# A minibinder against a fungal serine hydrolase domain

The starting design is a 68-residue minibinder directed at a serine hydrolase domain-containing protein from the leotiomyceta fungi. All structures and binding effects described here are computed, and none has been measured.

Target sequence: MRFLCLHGASTSGAIFRAQTAAFRDKLGPGHLFDFVDAPHACPAGPGIAAFFPEPYYSFWRSTDAAEVAQTHHWLLERLRQPEPYDALLCFSQGCAVAASLIVAHQNETPELALPFRAVIFICGGPPLPILADWGLPIPRAAWEVHERTARELWEQATAKQAQLLARRAKAQSSFSSSAGEAGRLESDRDDPWTLPAINPCDAFGLDLTRFPESCRLHLPTVHIYGRQDPRCPSAWQLALLSDPTDRLVYDHGGAHEIPRTTRVSEAIAGAVAWLDDRLARRSG

Starting binder sequence: MRVYVDGLDLEFENLEEFVKAAIPFFFGDDDDDDDDDDEAFAEEMLETIKGRKEITDDGDIVLPFFPP

The two are predicted to dock like this:
């Protein structure tokens, strides 16, 4: 499969290449990954500048309708290749970019084919500000979850950075990332390949039963996330916007990250193989 | 050979320790290395920094990554 790879905010194509190296090493030679840099230079995310040189990028500076349209135009130009892409591979902000493009396409140009046939979402949620601009009423409870979980993620990232910068003076400090763990683990969660039981009428403040078909994902999708990610509820919301007969989910058990363990890397490689097989059936 | 990150006043004993310090920011805090595949990440990371590193007369590595 040929992938166009969309990195997270305040990182880069090169950083995403490094971030995905472990699972890509499990795939063998039959897959191609094109790592792009987003159009807007920006400061590094917390801790990133210690390990990777500038420049760093984001796909948009704001989610204003004009900026989103410019990002979509830029992405569509990148997707126009003599040899088409099979899928997008997305992390964090890259997931919101891909989902917003699909929704915009389905509302504005549904008669045209998308220049890709599938998406792999890693640690990403629905583009709520952009869906609101399309006139989908987003309840206050959903905004409160979105804002709180974004704040918790930022706090975790800045704590990691602070601990790194204190390294020379540090003797016995330890860091714990448990923010997404405490409030939601009520059921037995021994199967990473299934979504938890989530009421579609109240998915962390969203009523997904009120989403029009033009705001749903009508293509094969893979959703990879970690239950310890403060943003994990957003990843579950995004998965619930896809067709359950045409999606695969995987809970890697970690936080806002792509774990490098053999178990997780082989699971992600298996998800790519599942998607490749799915696309081969649809081509028939 | 030591690794220095200029502007952040960070120092590592070697490239392996530099790579290990990056792990929590991309892969999570994992104390058990038996099931980890650090080699692929290390290769990509070091290739990315290859054009930006400077070597001192003593053979140490300086990484001028902190933005001006």
């Amino acid at each position: 499969m040929r992938f166009l790879c969309l990195h997270g905010a305040s990182t880069s194509g090169a950083i995403f290449r490094a971030q995905t190296a472990a699972f890509r090493d499990k795939l063998g030679p039959g897959h191609l990954f094109d790592f792009v840099d987003a159009p807007h230079a920006c400061p590094a995310g917390p801790g990133i500048a210690a390990f990777f040189p500038e420049p760093y990028y984001s796909f948009w500076r704001s989610t204003d309708a004009a900026e989103v349209a410019q990002t979509h135009h830029w992405l569509l130009e990148r997707l126009r290749q003599p040899e088409p892409y099979d899928a997008l591979l997305c992390f964090s902000q890259g997931c919101a970019v891909a989902a917003s493009l699909i929704v915009a396409h389905q509302n504005e140009t549904p008669e045209l084919a998308l220049p890709f046939r599938a998406v792999i979402f890693i640690c990403g949620g629905p583009p709520l500000p952009i869906l609101a601009d399309w006139g989908l009423p987003i309840p206050r409870a959903a905004w409160e979850v979105h804002e709180r979980t974004a704040r918790e993620l930022w706090e975790q990232a800045t704590a990691k950075q602070a601990q790194l910068l204190a390294r020379r003076a540090k003797a016995q400090s330890s860091f714990s990332s448990s923010a997404g763990e405490a409030g939601r683990l009520e059921s037995d969660r021994d199967d990473p390949w299934t979504l938890p039981a989530i009421n579609p009428c109240d998915a962390f403040g969203l009523d997904l039963t009120r989403f029009p078909e033009s705001c749903r994902l009508h293509l094969p999708t893979v959703h990879i996330y970690g239950r310890q990610d403060p943003r994990c509820p957003s990843a579950w919301q995004l998965a619930l916007l896809s067709d359950p007969t045409d999606r695969l989910v995987y809970d890697h058990g970690g936080a806002h990250e792509i774990p490098r363990t053999t178990r997780v890397s082989e699971a992600i490689a298996g998800a790519v193989a599942w998607l490749d097989d799915r696309l081969a059936r649809r081509s028939g | 050979m030591r690794v220095y990150v200029d502007g952040l006043d960070l120092e590592f004993e070697n490239l392996e320790e530099f790579v290990k310090a990056a792990i929590p920011f991309f892969f999570g805090d994992d104390d058990d290395d038996d099931d980890d595949d650090d080699e692929a990440f290390a290769e990509e990371m070091l290739e990315t920094i290859k054009g930006r590193k400077e070597i001192t007369d003593d053979g140490d590595i300086v990484l001028p990554f902190f933005p001006p």

The binder's first helix lays Phe18, Ala21, Ala22 and Phe25 against target Phe51, while its Phe26 reaches target Ile15, Ile48 and Phe52. An aspartate-rich loop passes target Arg260 and Thr262, and the second helix runs from target Ala18 to Pro53. Each candidate is compared with the reference, the best design up to that point.

## The two helices and the acidic loop

The binder with Ile23Leu + Phe26Leu + Asp38Glu is predicted to be a far weaker hit than the reference. No reliable pose emerges, so only the old contacts offer clues. Binder Ile23 and Asp38 both meet target Arg260, the latter through a salt bridge, and Phe26 lies among hydrophobic target side chains. Leucine may fill that space less well than a ring, though any of the mutations could be responsible.

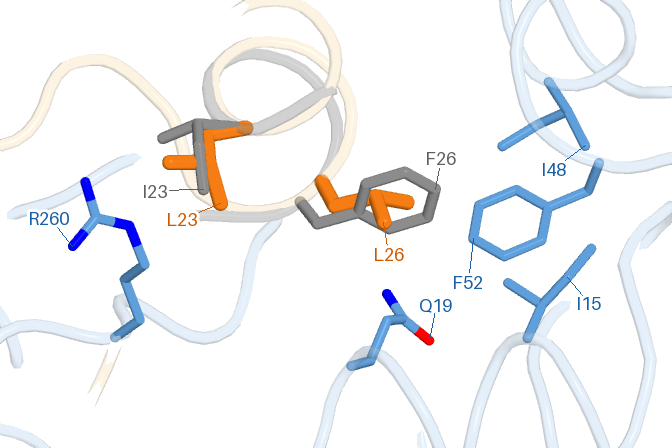
Phe26Leu and Ile23Leu near target Ile15, Ile48, Phe52 and Arg260, with old side chains gray, new ones orange and target residues blue. Only one of the repeated predictions is pictured each time, with dashes for its possible hydrogen bonds; the text goes by what most predictions agree on, which may be fewer bonds.

In terms of predicted binding, Asp35Gln + Phe41Tyr + Thr48Tyr is a long step backward, and the model cannot place the binder with confidence. In the reference, binder Asp35 hydrogen-bonds to target Thr262, Phe41 touches target Ala18, and Thr48 rests on target Phe52. A tyrosine at 48 plausibly needs more room than that surface allows.

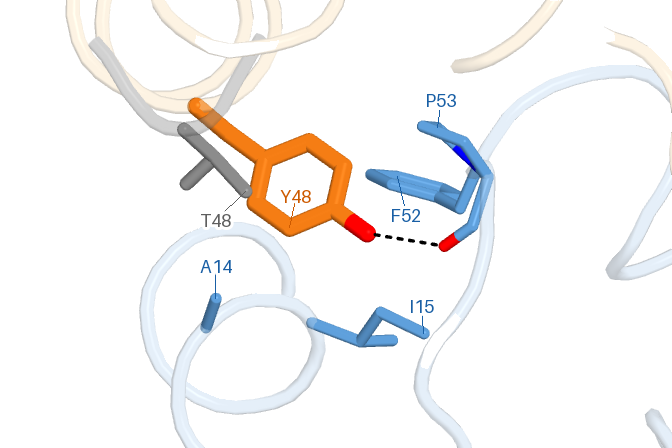
Thr48Tyr beside target Ala14, Ile15, Phe52 and Pro53.

Relative to the reference, Ala21Gln + Arg52Glu + Phe65Tyr greatly weakens the modelled association and leaves the pose uncertain. Binder Ala21 and Phe65 both lie against target Phe51, so the mutations bring polar groups to a hydrophobic surface. Binder Arg52 donates a hydrogen bond to the backbone of target Glu54, whereas glutamate would bring negative charge toward an acidic residue.

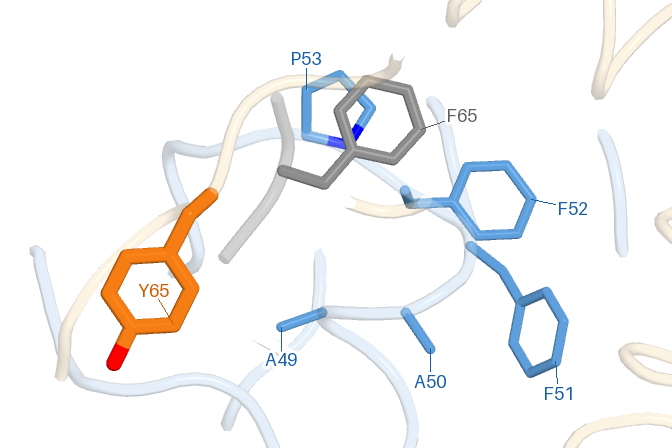
Phe65Tyr with target Ala49, Ala50, Phe51, Phe52 and Pro53.

The Ala22Pro + Phe26Tyr + Asp30Asn variant is expected to lose much of its affinity. It has no dependable pose. Binder Asp30 only grazes target Arg260, making the other mutations likelier causes. Proline may distort the helix where binder Ala22 meets target Phe51, and tyrosine adds a hydroxyl to the hydrophobic surroundings of binder Phe26.

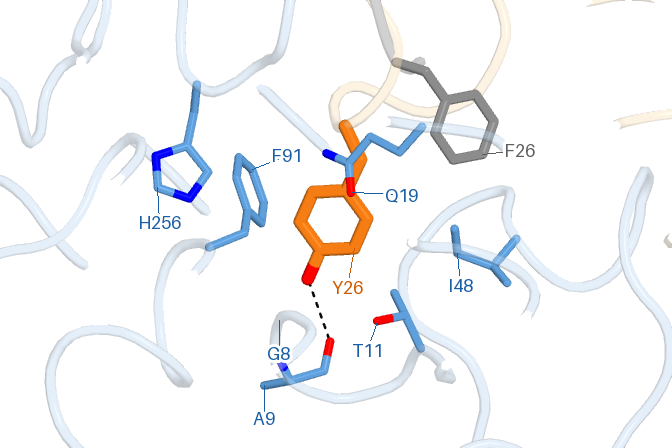
Phe26Tyr among target Gly8, Ala9, Thr11, Gln19, Ile48, Phe91 and His256.

## Around target Ala49 to Glu54

In the Leu10Ser + Arg52Asn variant, predicted recognition of the target is poorer, and the binder's position is unresolved. Serine offers little to replace the hydrophobic contact of binder Leu10 with target Leu164 and Leu165. Asparagine is probably too short to follow binder Arg52 along target Pro53 to the Glu54 backbone.

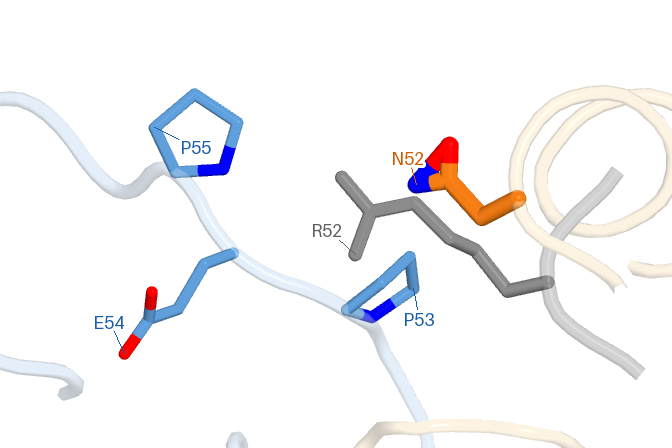
Arg52Asn next to target Pro53, Glu54 and Pro55.

The binder with Gly7Tyr + Thr48Ala + Phe65Leu is predicted to be a stronger hit and becomes the reference. Where glycine has no steady contact, binder Tyr7 lies against target Ala49 and Pro53 and hydrogen-bonds to the Ala49 backbone. Binder Ala48 still touches target Phe52, now joined by Phe41, while Leu65 gives up the contacts of the old ring.

Elsewhere, binder Val5 leaves target Ala50, Asp9 loses its salt bridge to target Arg168, and Phe26 loses a backbone hydrogen bond to target Ile258. The gain may reflect a better overall seating, and no single mutation can claim it.

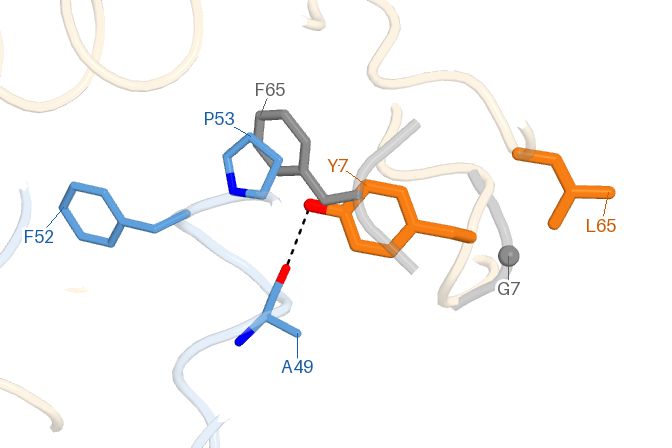
Phe65Leu and Gly7Tyr near target Ala49, Phe52 and Pro53, with the old binder superimposed on the new pose.

For computed binding, Leu8Val + Phe12Ile + Ile49Phe is a major setback, with no convincing pose. Binder Leu8 covers target Ala49 and Ala50, which the shorter valine may not reach. Binder Phe12 only brushes target Phe51 and Arg167, while a rigid ring in place of binder Ile49 could crowd target Pro53.

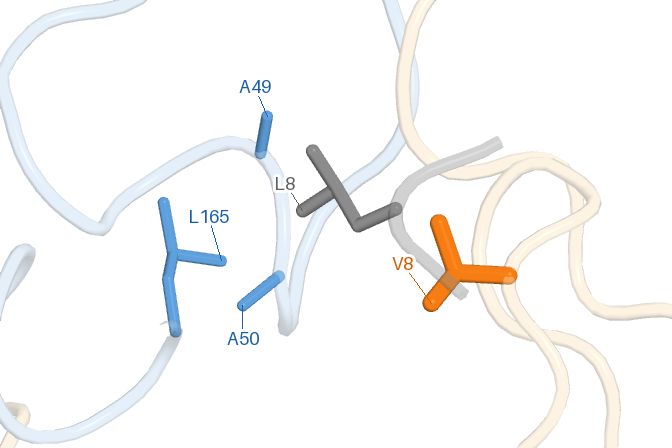
Leu8Val, overlaid on the reference pose, with target Ala49, Ala50 and Leu165.

Compared with the reference, Ala22Met + Ala48Asn sharply weakens the predicted association. No trustworthy complex results. The two binder alanines sit against target Phe51 and Phe52 respectively, and their small size probably lets the helices approach closely. Methionine adds bulk, and asparagine adds both bulk and polarity.

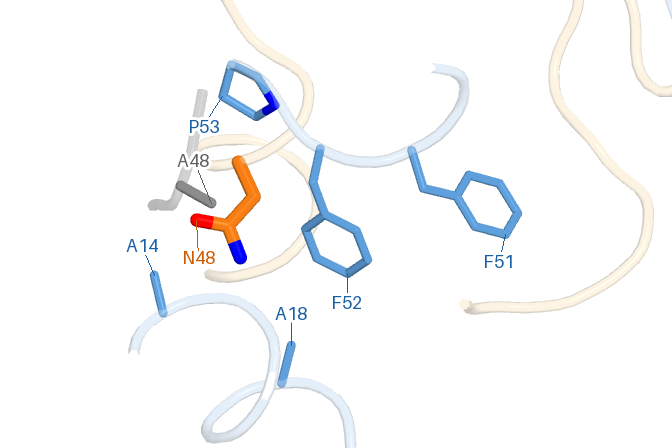
Ala48Asn amid target Ala14, Ala18, Phe51, Phe52 and Pro53.

The Tyr7Lys + Pro24Arg + Met45Leu variant is expected to keep about the same affinity, and the reference stays in place. Binder Leu45 covers target Phe51 and Phe52 as methionine does. Lys7 and Arg24 make no steady contacts, but binder Phe25 takes over Pro24's backbone hydrogen bond to target Lys160. Binder Val5 also regains target Ala50 and Phe26 reaches target Phe51, while contacts with target Gln19 and Gln161 lapse. Tyr7's contacts thus appear replaceable, at least in this combination.

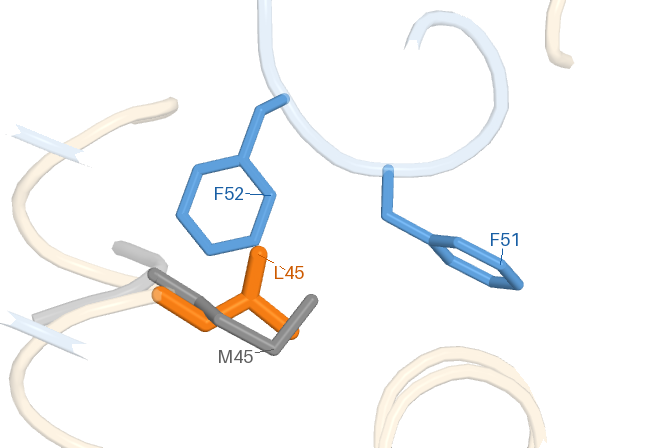
Met45Leu against target Phe51 and Phe52.

## From target Gln19 to Arg260

In the Glu13Ser + Pro24His + Phe27Tyr variant, modelled recognition is poorer. Binder position 13 has no steady contact either way, and Phe25 again assumes the bond to target Lys160 as position 24 disengages. Binder Tyr27 keeps target Arg260 but trades Gln19 for Pro259, and neighboring Gly28 loses its backbone hydrogen bond to target Glu257. Since much of this rearrangement also occurs in the previous candidate at no net cost, the changes around binder 27 and 28 are the more suggestive ones.

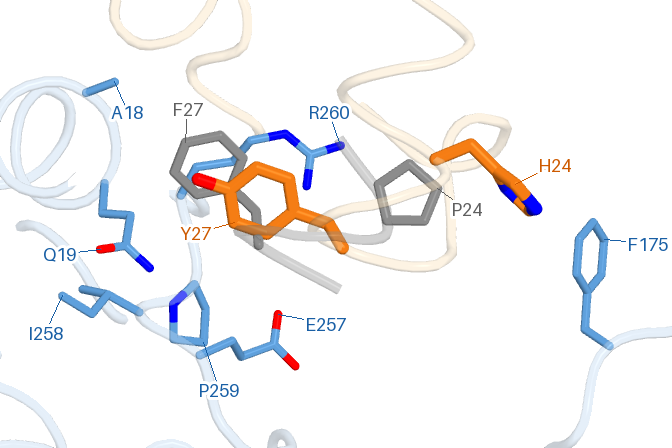
Phe27Tyr and Pro24His with target Gln19, Phe175, Glu257, Pro259 and Arg260.

The binder with Leu10Val + Glu13Leu + Glu44Pro is computed to be a much weaker hit, without a settled pose. Binder Glu44 lies along target Arg17 and Ala18 and forms a salt bridge with target Arg24. Proline removes that charge and may kink the second helix. Valine also shortens the reach of binder 10 toward target Leu164, whereas Glu13 has no lasting contact to lose.

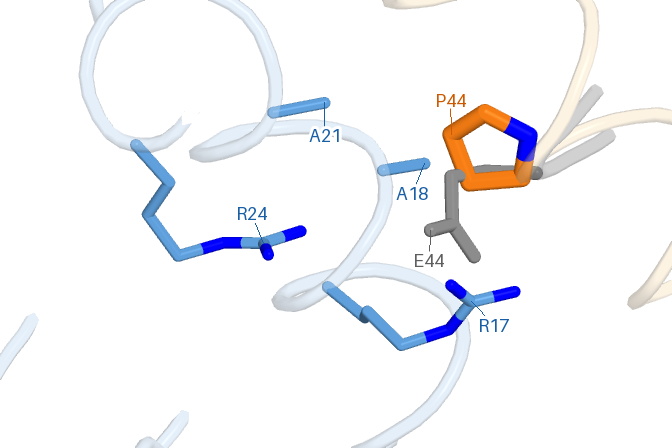
Glu44Pro facing target Arg17, Ala18, Ala21 and Arg24.

## The binder's aromatic face

In terms of predicted binding, Phe18Ile + Phe26Val + Phe41Thr falls far behind the reference and yields no credible pose. Binder Phe18 meets target Phe51, Phe26 meets target Ile15, Gln19, Ile48 and Phe52, and Phe41 spans target Ala18 and Phe52. The smaller, beta-branched replacements probably leave gaps, and they are also less suited to helices.

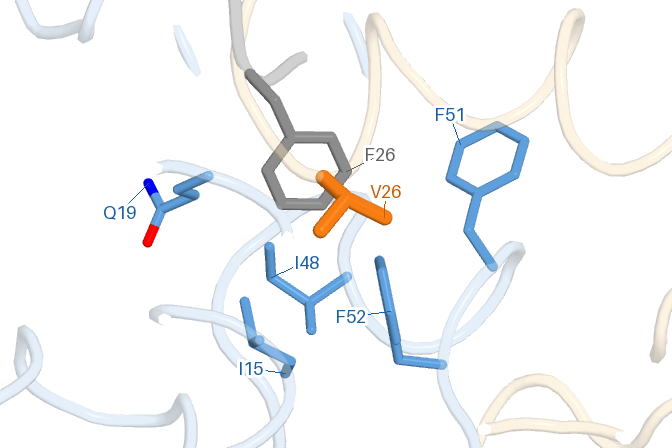
Phe26Val, superimposed on the reference pose, near target Ile15, Gln19, Ile48, Phe51 and Phe52.

Relative to the reference, Tyr7Phe + Phe25Lys + Ala40Val severely weakens the computed association, leaving the binding mode undefined. Binder Phe25 fits among target Gly47, Phe51, Lys160, Gln161 and Leu164, so lysine would remove a broad contact and put positive charge near Lys160. This seems the likeliest cause, as the Tyr7 hydroxyl has already appeared dispensable and binder Ala40 scarcely reaches the target.

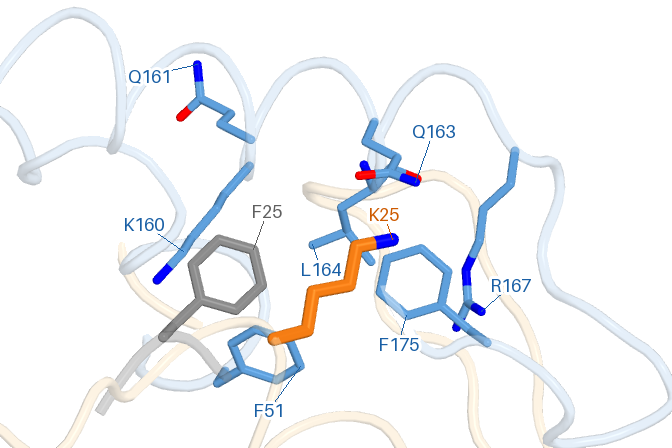
Phe25Lys, overlaid on the reference pose, with target Phe51, Lys160, Gln161, Leu164 and Arg167.

## The rim and the approach to Phe51

The Leu8Met + Asp34Glu + Ile49Met variant is predicted to gain affinity and is carried forward as the reference. Binder Met8 retains target Ala49 and Ala50, Met49 retains target Pro53, and Glu34 drops aspartate's contact with target Thr261. Binder Leu10 now touches target Ala50, and Phe26 reaches target Phe51. Flexible methionines may let the surfaces settle together, but the contacts at the mutated positions do not themselves explain the gain.

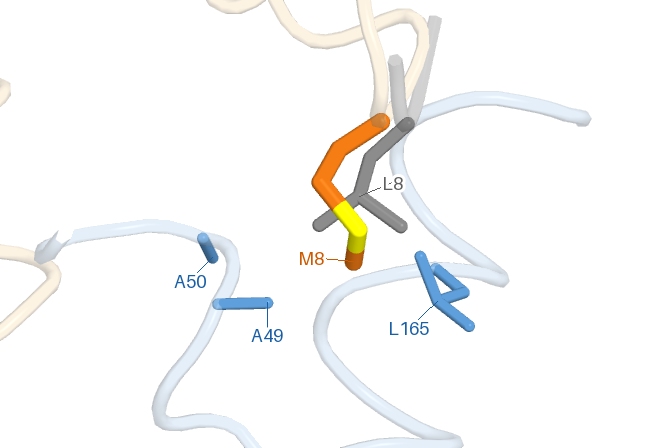
Leu8Met beside target Ala49, Ala50 and Leu165.

In the Glu17Asp + Asp37Asn variant, predicted recognition is better, and this candidate becomes the reference. Binder Asp17 forms a salt bridge with target Arg167, where glutamate has no steady partner, and binder Phe12 settles against target Phe51 and Arg167. Binder Asn37 rests on target Ala22, which aspartate only skims, and its neutrality may suit the nearby target Asp25. These gains appear to outweigh binder Leu10's lost contacts with target Ala50 and Arg168, and Glu44's lost salt bridge to target Arg17.

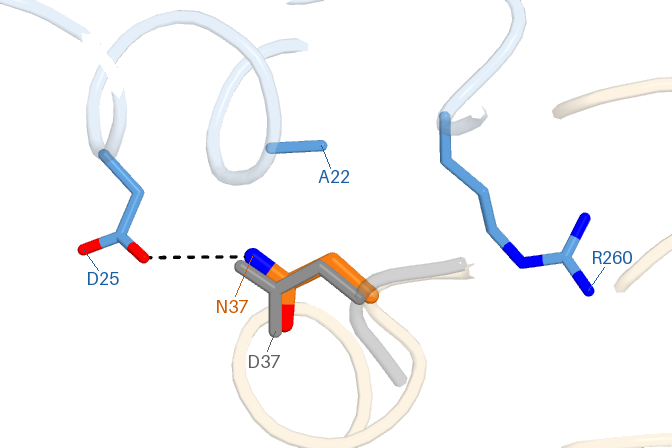
Asp37Asn near target Ala22, Asp25 and Arg260.

The binder with Ala22Ile + Asp38Trp is expected to be a far weaker hit, and its placement is uncertain. Isoleucine adds branched bulk where binder Ala22 meets target Phe51, while tryptophan cannot make binder Asp38's salt bridge to target Arg260. Either could account for the loss.

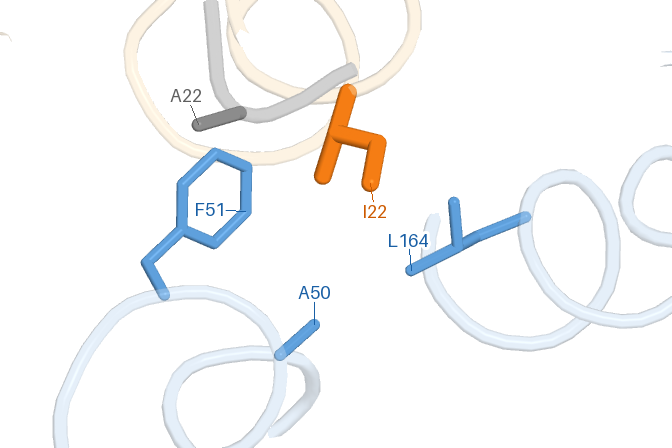
Ala22Ile with target Ala50, Phe51 and Leu164.

## The whole interface

The best design overall carries Gly7Tyr + Leu8Met + Glu17Asp + Asp34Glu + Asp37Asn + Thr48Ala + Ile49Met + Phe65Leu. It is predicted to bind far better than the starting design, and its interface is modelled with confidence.

Final binder sequence: MRVYVDYMDLEFENLEDFVKAAIPFFFGDDDDDEDDNDEAFAEEMLEAMKGRKEITDDGDIVLPLFPP

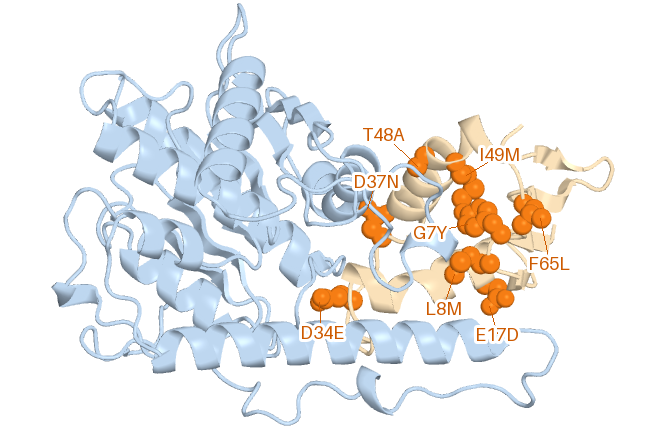
The final complex, with the target pale blue, the binder pale orange and side chains that differ from the start as orange spheres.

Because every candidate combines mutations, preferences at individual positions remain inferences. The predictions favor a close hydrophobic fit around target Phe51 and Phe52, with phenylalanine at binder 18, 25, 26 and 41, alanine at 21, 22 and 48, and methionine or leucine at 45. Alongside it, they favor methionine at binder 8 and 49, over target Ala49, Ala50 and Pro53, and leucine at binder 10 against target Leu164.

At the rim, they favor binder Asp17, Asp38 and Glu44 opposite target Arg167, Arg260 and Arg24 respectively, binder Arg52 by target Glu54, and neutral Asn37 near target Asp25. Phenylalanine at binder 27 and the backbone hydrogen bond from Gly28 to target Glu257 also seem worth preserving.

The changes to avoid, on these predictions, are replacing Phe25 or Phe26, enlarging Ala21 or Ala22, placing bulky or amide side chains at binder 48, shortening Leu10 or Arg52, and introducing proline at helical positions 22 or 44.